Student: A phenylalanine sits beside a lysine-rich sheet on this target, an HMA domain-containing protein, and a helical minibinder of 82 residues is modelled against that site.

The target is: MEKAILQLETLSCPSCMQKIEGALKSVNGIDKDSIKVLFNSSKVKINFDSAVTSIEEIQKAIENVGYPVLKAKVKAA

The starting binder is: SSPFDAFYRILLEFADAEAGEHAEEVRRALEGMRDEYRREFERKFREAMREAEPEDTEKDIIDEAGQDITKRFLKMIERIAQ

A model of the two together, with the target as the first chain:
Amino acid sequence: MEKAILQLETLSCPSCMQKIEGALKSVNGIDKDSIKVLFNSSKVKINFDSAVTSIEEIQKAIENVGYPVLKAKVKAA
Amino acid sequence: SSPFDAFYRILLEFADAEAGEHAEEVRRALEGMRDEYRREFERKFREAMREAEPEDTEKDIIDEAGQDITKRFLKMIERIAQ
Repeated sequence: MEKAILQLETLSCPSCMQKIEGALKSVNGIDKDSIKVLFNSSKVKINFDSAVTSIEEIQKAIENVGYPVLKAKVKAA
Repeated sequence: SSPFDAFYRILLEFADAEAGEHAEEVRRALEGMRDEYRREFERKFREAMREAEPEDTEKDIIDEAGQDITKRFLKMIERIAQ
């Protein structure tokens, strides 16, 4: 398992948290219980299996629902 | 003010942004849960502090501590606004 930390553009609406979480839950290889959408910080933290998915797929999922990712980082979980 | 006071202010902003005409009902419900939310938040804040990365800010830690509370609160708003 690895940990992704993604900095998003400033989140302006509380309902975005639910949209982002929903998008991430549909990505194979995600630890669904690890999903954290940090509204004030405009960050996403998530654990994932790098044998199944990637930081690029996670970023794509977030951007597909309308939330640009400015920076992404991967580290050991 | 305390980390919980900062978090509670965020919940009030969520009520105002999401509840529309039901904002007063949601704020009353939130006030009724304040002590319960404070206890859960304070426990989770201590856990989040222990797990914090060197680059995490207090804002990050407050957000992490409040995740589960926020999810339940937003679902409650959704139910009231139906």

How do they meet?

Tutor: Every structure and binding effect here is computed, not measured. That phenylalanine is target F39, and the binder's first helix lies against it and target P14, M17 and N40. An acidic binder loop faces target lysines, while the third helix crosses the target from K36 to K45 and reaches M17 and E21.

Student: What happens with A6M, E13M and A17E, all in the first helix?

Tutor: Together they are predicted to boost binding, and this variant becomes the working design. Binder M13 rests against target F39, where E13 had no stable partner. Position 6 still makes no lasting contact, and E17 touches target P14 as alanine did. A greasy methionine plausibly suits the aromatic ring, but no single mutation can take the credit.

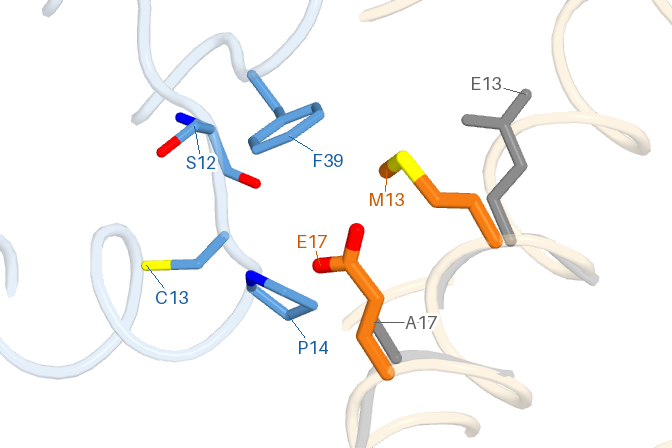
Binder mutations A17E and E13M near target P14 and F39, with old side chains gray, new ones orange and target residues blue. Each close-up shows one of several predicted models, with close polar atoms joined by dashes; a bond that most other predictions lack is treated as absent in the text.

Student: And E64K, K71E and L74E in the third helix?

Tutor: Predicted affinity is far lower, and the binder cannot be placed reliably, so its new contacts are unknown. In the working design, E64 pairs with target K36 and K45, K71 pairs with target E21, and L74 grazes target P14 and Q18. The two charge reversals probably turn attraction into repulsion.

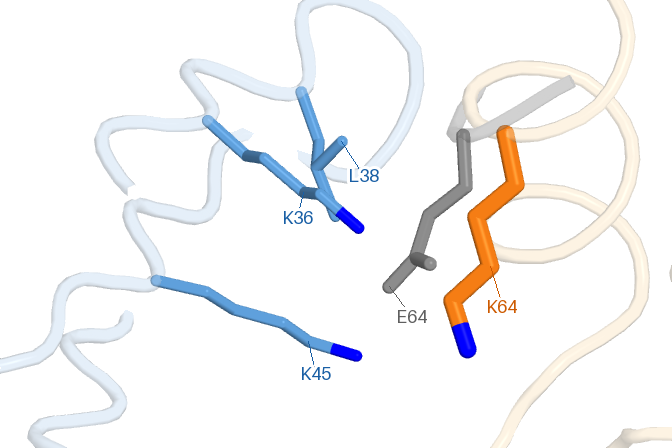
Binder mutation E64K with target K36, L38 and K45.

Student: What about E55R in the loop?

Tutor: It is predicted to diminish binding. Binder E55 forms a salt bridge with target K75, whereas arginine finds no stable partner. A positive side chain seems poorly suited to facing a lysine.

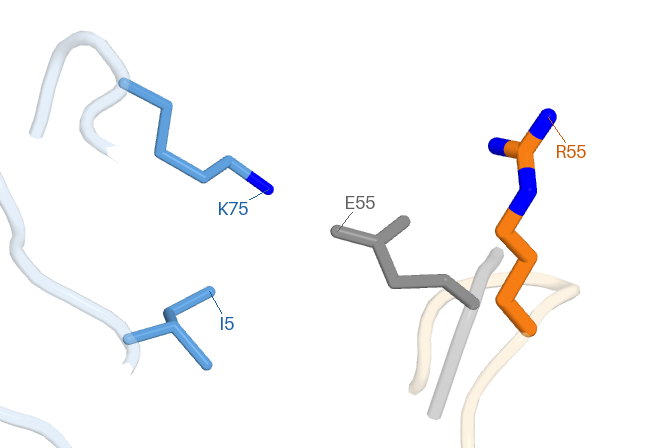
Binder mutation E55R with target I5 and K75.

Student: Suppose F14I in the first helix comes with E64D and K71R.

Tutor: Predicted affinity decreases sharply. Binder F14 lies against target P14, M17 and F39, but isoleucine reaches only P14. The shorter D64 holds target K36 while losing L38 and K45, and R71 preserves the bridge to target E21. Elsewhere, binder E17 leaves target P14, and binder K59 gains a hydrogen bond to the target's N40 backbone. Lost reach may matter, though the mutations cannot be separated.

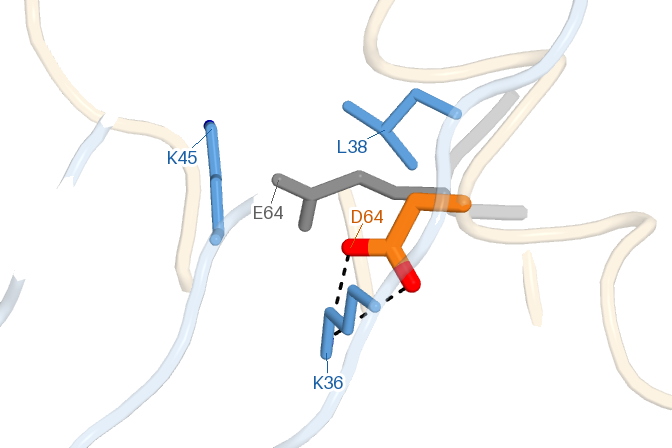
Binder mutation E64D with target K36, L38 and K45.

Student: How does E64I fare alone?

Tutor: Predicted affinity is lower. Isoleucine still sits against target K36 and L38, but cannot form glutamate's salt bridges to K36 and K45. Binder Q67 also loses its hydrogen bond to the target's V37 backbone, and binder E17 leaves target P14. Packing apparently does not replace charge here.

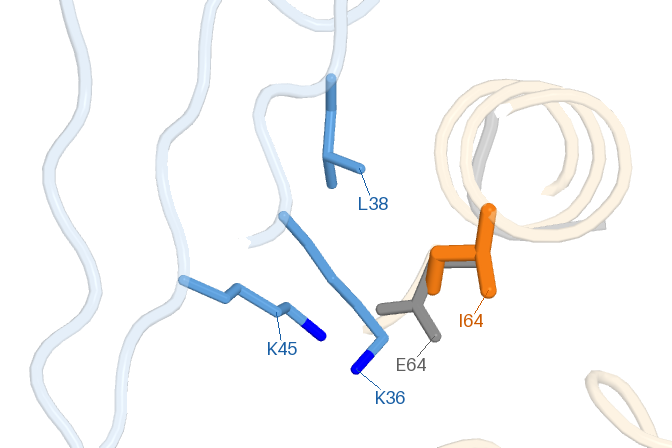
Binder mutation E64I with target K36, L38 and K45.

Student: What of E53G in the loop, with D60I and T70V in the third helix?

Tutor: This variant is predicted to diminish binding greatly. Binder D60 hydrogen-bonds to target S41 and pairs with K43, while isoleucine merely leans on K43. Glycine gives up the bridge from binder E53 to target K75, and binder E55 loses its bridge too. V70 meets target M17 as threonine did. The lost polar contacts are the likely cost, in unknown shares.

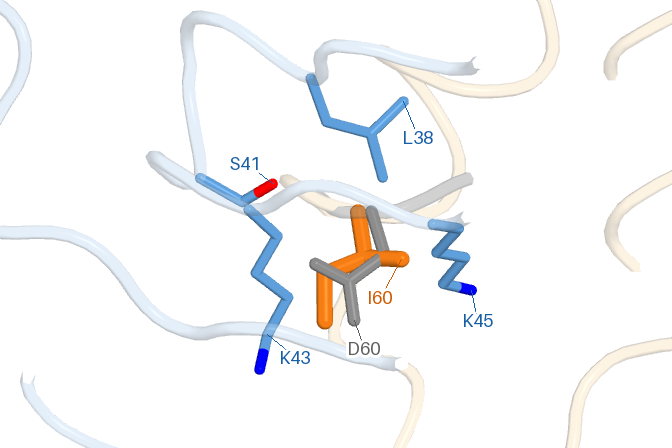
Binder mutation D60I with target L38, S41, K43 and K45.

Student: And E55V?

Tutor: Predicted affinity decreases. The salt bridge to target K75 disappears, and valine makes no lasting contact. Since a neutral residue falls short as arginine does, the acid itself seems useful.

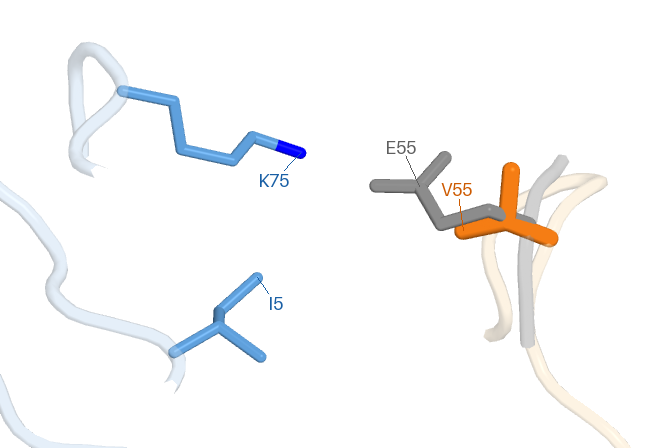
Binder mutation E55V with target I5 and K75.

Student: What do L12Q, F14M and E64I do together?

Tutor: They are predicted to diminish binding. Position 12, in the first helix, has no stable target contact either way. Binder M14 keeps target P14 but loses M17 and F39, and I64 again lacks the bridges to target K36 and K45. E64I is unfavorable alone, so this says little about the other two mutations.

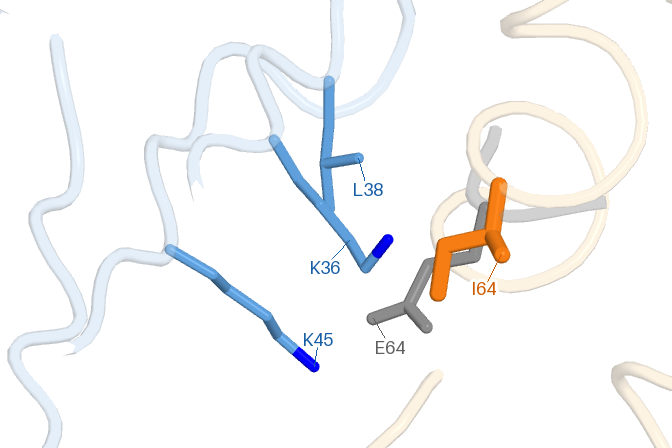
Binder mutation E64I beside target K36, L38 and K45.

Student: How about M6A, M13A and T70R?

Tutor: Predicted affinity is much lower. Position 6 remains without a stable partner, while A13 loses target F39 and only brushes P14. Binder R70 keeps target M17 and adds a bridge to E21. Binder E17 gains a hydrogen bond to target S15, and binder D63 trades one to target S41 for contacts with F39. Meanwhile binder F14 and E18 leave target F39 and P14, respectively. Lost packing along the first helix may outweigh the gains, but R70 could also contribute.

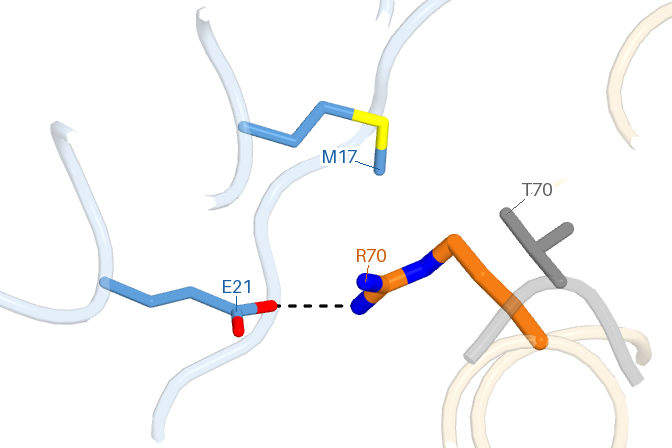
Binder mutation T70R with target M17 and E21.

Student: What does L74K do?

Tutor: Predicted affinity increases, and K74 joins the working design. Leucine only skims target P14 and Q18, whereas lysine settles against Q18, perhaps because a long chain with a charged tip suits that polar neighbor. The first helix's contacts shift too. Binder I10 moves from target N40 to F39, M13 gains target P14, and E17 hydrogen-bonds to the target's S15 backbone. Binder F14 loses target F39, and binder E18 loses target P14.

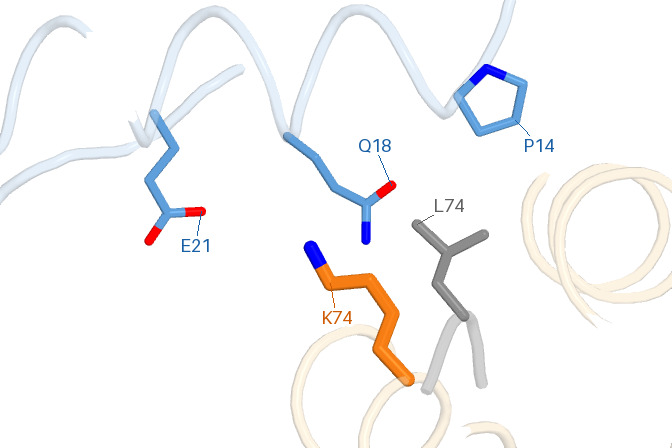
Binder mutation L74K with target P14, Q18 and E21.

Student: And F14M by itself?

Tutor: It is predicted to boost binding, so it is carried forward. Methionine keeps target P14 and gives up phenylalanine's contact with target M17, which does not explain the gain. Its earlier pairing with E64I may have hidden a benefit, although the working design has also changed since then.

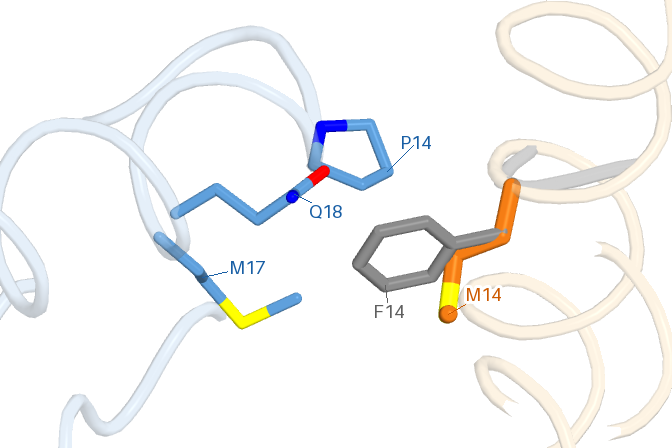
Binder mutation F14M with target P14, M17 and Q18.

Student: What follows from E17Y, E53L and E64R?

Tutor: Predicted affinity decreases steeply, with no trustworthy placement of the binder. The variant removes three engaged acids: E17 bonds to the target's S15 backbone, E53 pairs with target K75, and E64 pairs with target K36 and K45. Arginine facing those last lysines is plausibly repelled, but its effect is not isolated.

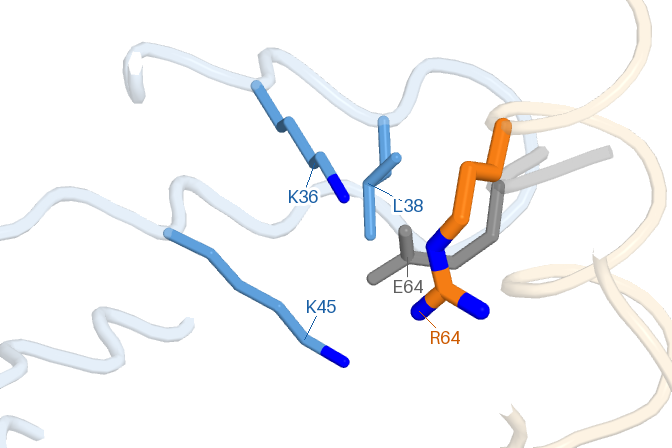
Binder mutation E64R with target K36, L38 and K45.

Student: How does D60E compare?

Tutor: Predicted affinity is far lower. Glutamate keeps the bridge to target K43 and adds one to K45, but loses aspartate's hydrogen bonds to target S41. Binder M6, D56 and K59 also lose links to target N40, K45 and S41, respectively. With D60I also missing the S41 bonds, this position seems to need aspartate's short geometry as well as its charge.

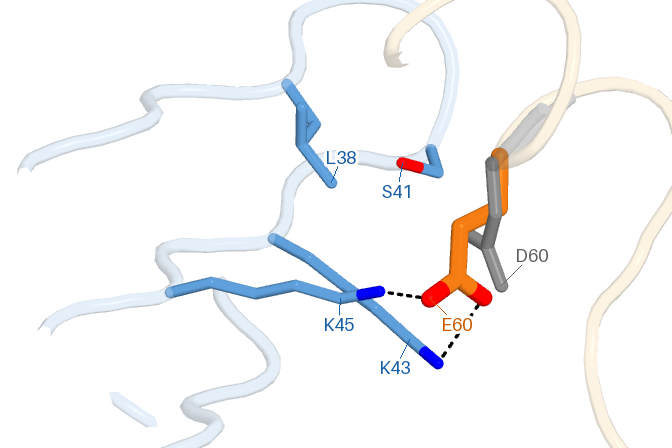
Binder mutation D60E with target L38, S41, K43 and K45.

Student: And Q67N, in the third helix?

Tutor: That is predicted to diminish binding severely. Both amides touch target K36, but asparagine lacks the hydrogen bond to the target's V37 backbone, probably because it is one carbon shorter. Binder K71 gains a bond to the target's I35 backbone, while binder M6, E55 and D63 lose contacts with target N40, K75 and F39, respectively.

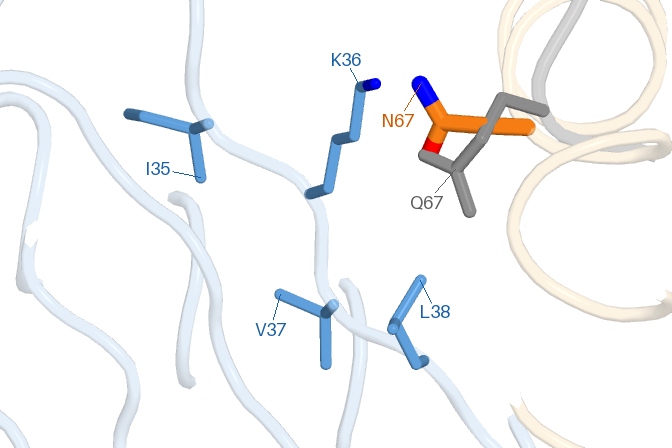
Binder mutation Q67N with target I35, K36, V37 and L38.

Student: What about D56F in the loop, with I62V and Q67A in the third helix?

Tutor: The variant has much lower predicted affinity. F56 only grazes target K45, where aspartate made a salt bridge. A67 loses the bond to target V37 and scarcely reaches K36, while position 62 stays at the fringe of target N40. Binder K59 and D60 also lose backbone hydrogen bonds to target S41. The result fits a need for glutamine at 67, though the other mutations may share the cost.

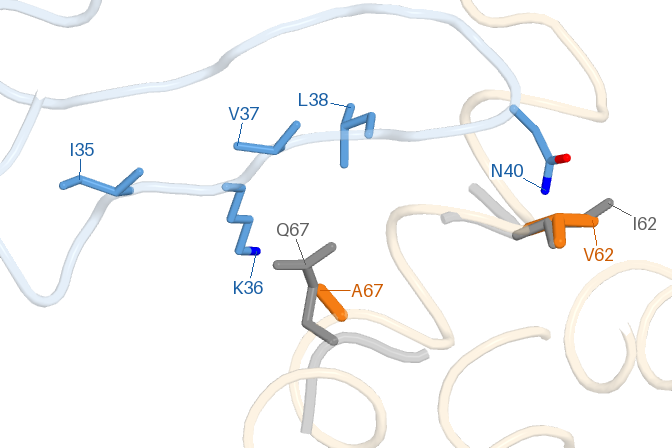
Binder mutations Q67A and I62V with target K36, V37 and N40.

Student: What does E55D change?

Tutor: Predicted affinity is essentially unchanged, and the working design keeps E55. Glutamate now bridges target K73 and K75, while aspartate holds only K73. Taken with the arginine and valine variants, this suggests that charge matters more than length here.

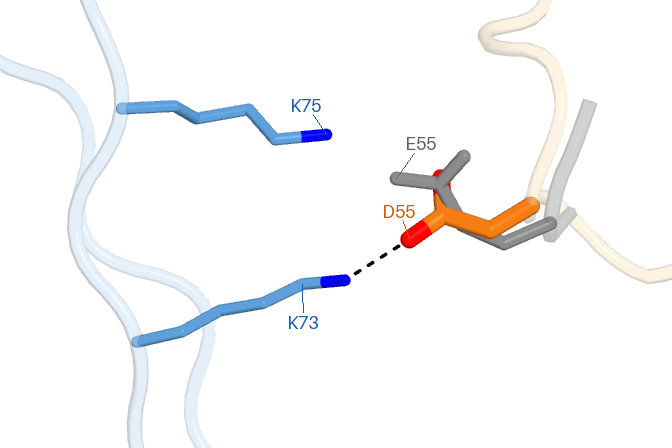
Binder mutation E55D with target K73 and K75.

Student: And E64I on the current working design?

Tutor: Once more, predicted affinity decreases. Isoleucine rests on target K36 and L38 without the bridges to K36 and K45, and binder Q67 again loses its bond to target V37. The preference for glutamate appears to hold in both backgrounds.

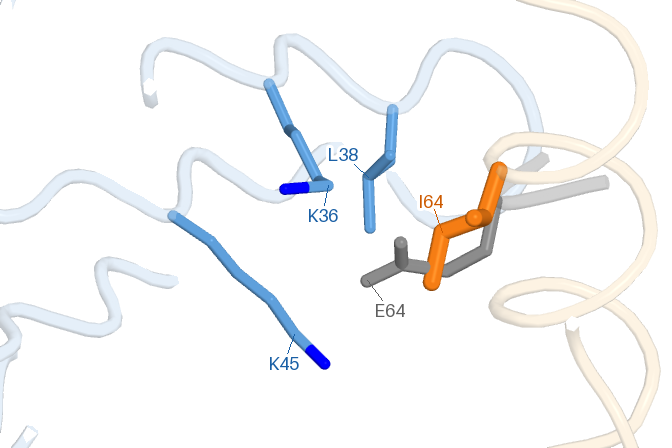
Binder mutation E64I near target K36, L38 and K45.

Student: Which design comes out best overall?

Tutor: The one carrying A6M, E13M, F14M, A17E and L74K. Its predicted affinity is far higher than the starting binder's, and its interface is modelled with confidence.

Its sequence is: SSPFDMFYRILLMMADEEAGEHAEEVRRALEGMRDEYRREFERKFREAMREAEPEDTEKDIIDEAGQDITKRFKKMIERIAQ

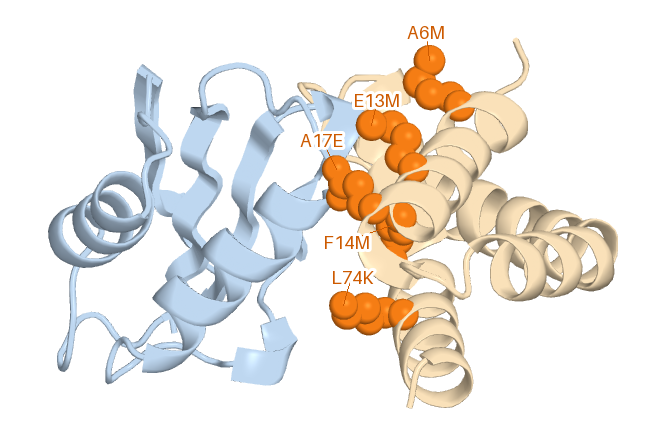
The final complex, with the target pale blue, the binder pale orange and side chains that differ from the start as orange spheres.

Student: So what does this target want from a binder?

Tutor: The predictions favor a precise polar core on the third helix: aspartate at 60 for target S41 and K43, glutamate at 64 for target K36 and K45, and glutamine at 67 for the target's V37 backbone. Binder D63 hydrogen-bonds along target F39 to S41, though no variant tests it. Loop acids at 53, 55 and 56 meet more target lysines, and either acid serves at 55, the only one changed alone.

They also favor methionine at 14 against target P14 and lysine at 74 against target Q18. Binder M6, M13 and E17 are supported as a group, ending up on target N40, the P14 and F39 patch, and S15, respectively. The predictions argue against putting positive or nonpolar residues in place of the acids facing the target's lysines, and against lengthening D60 or shortening Q67, even when the chemistry stays the same.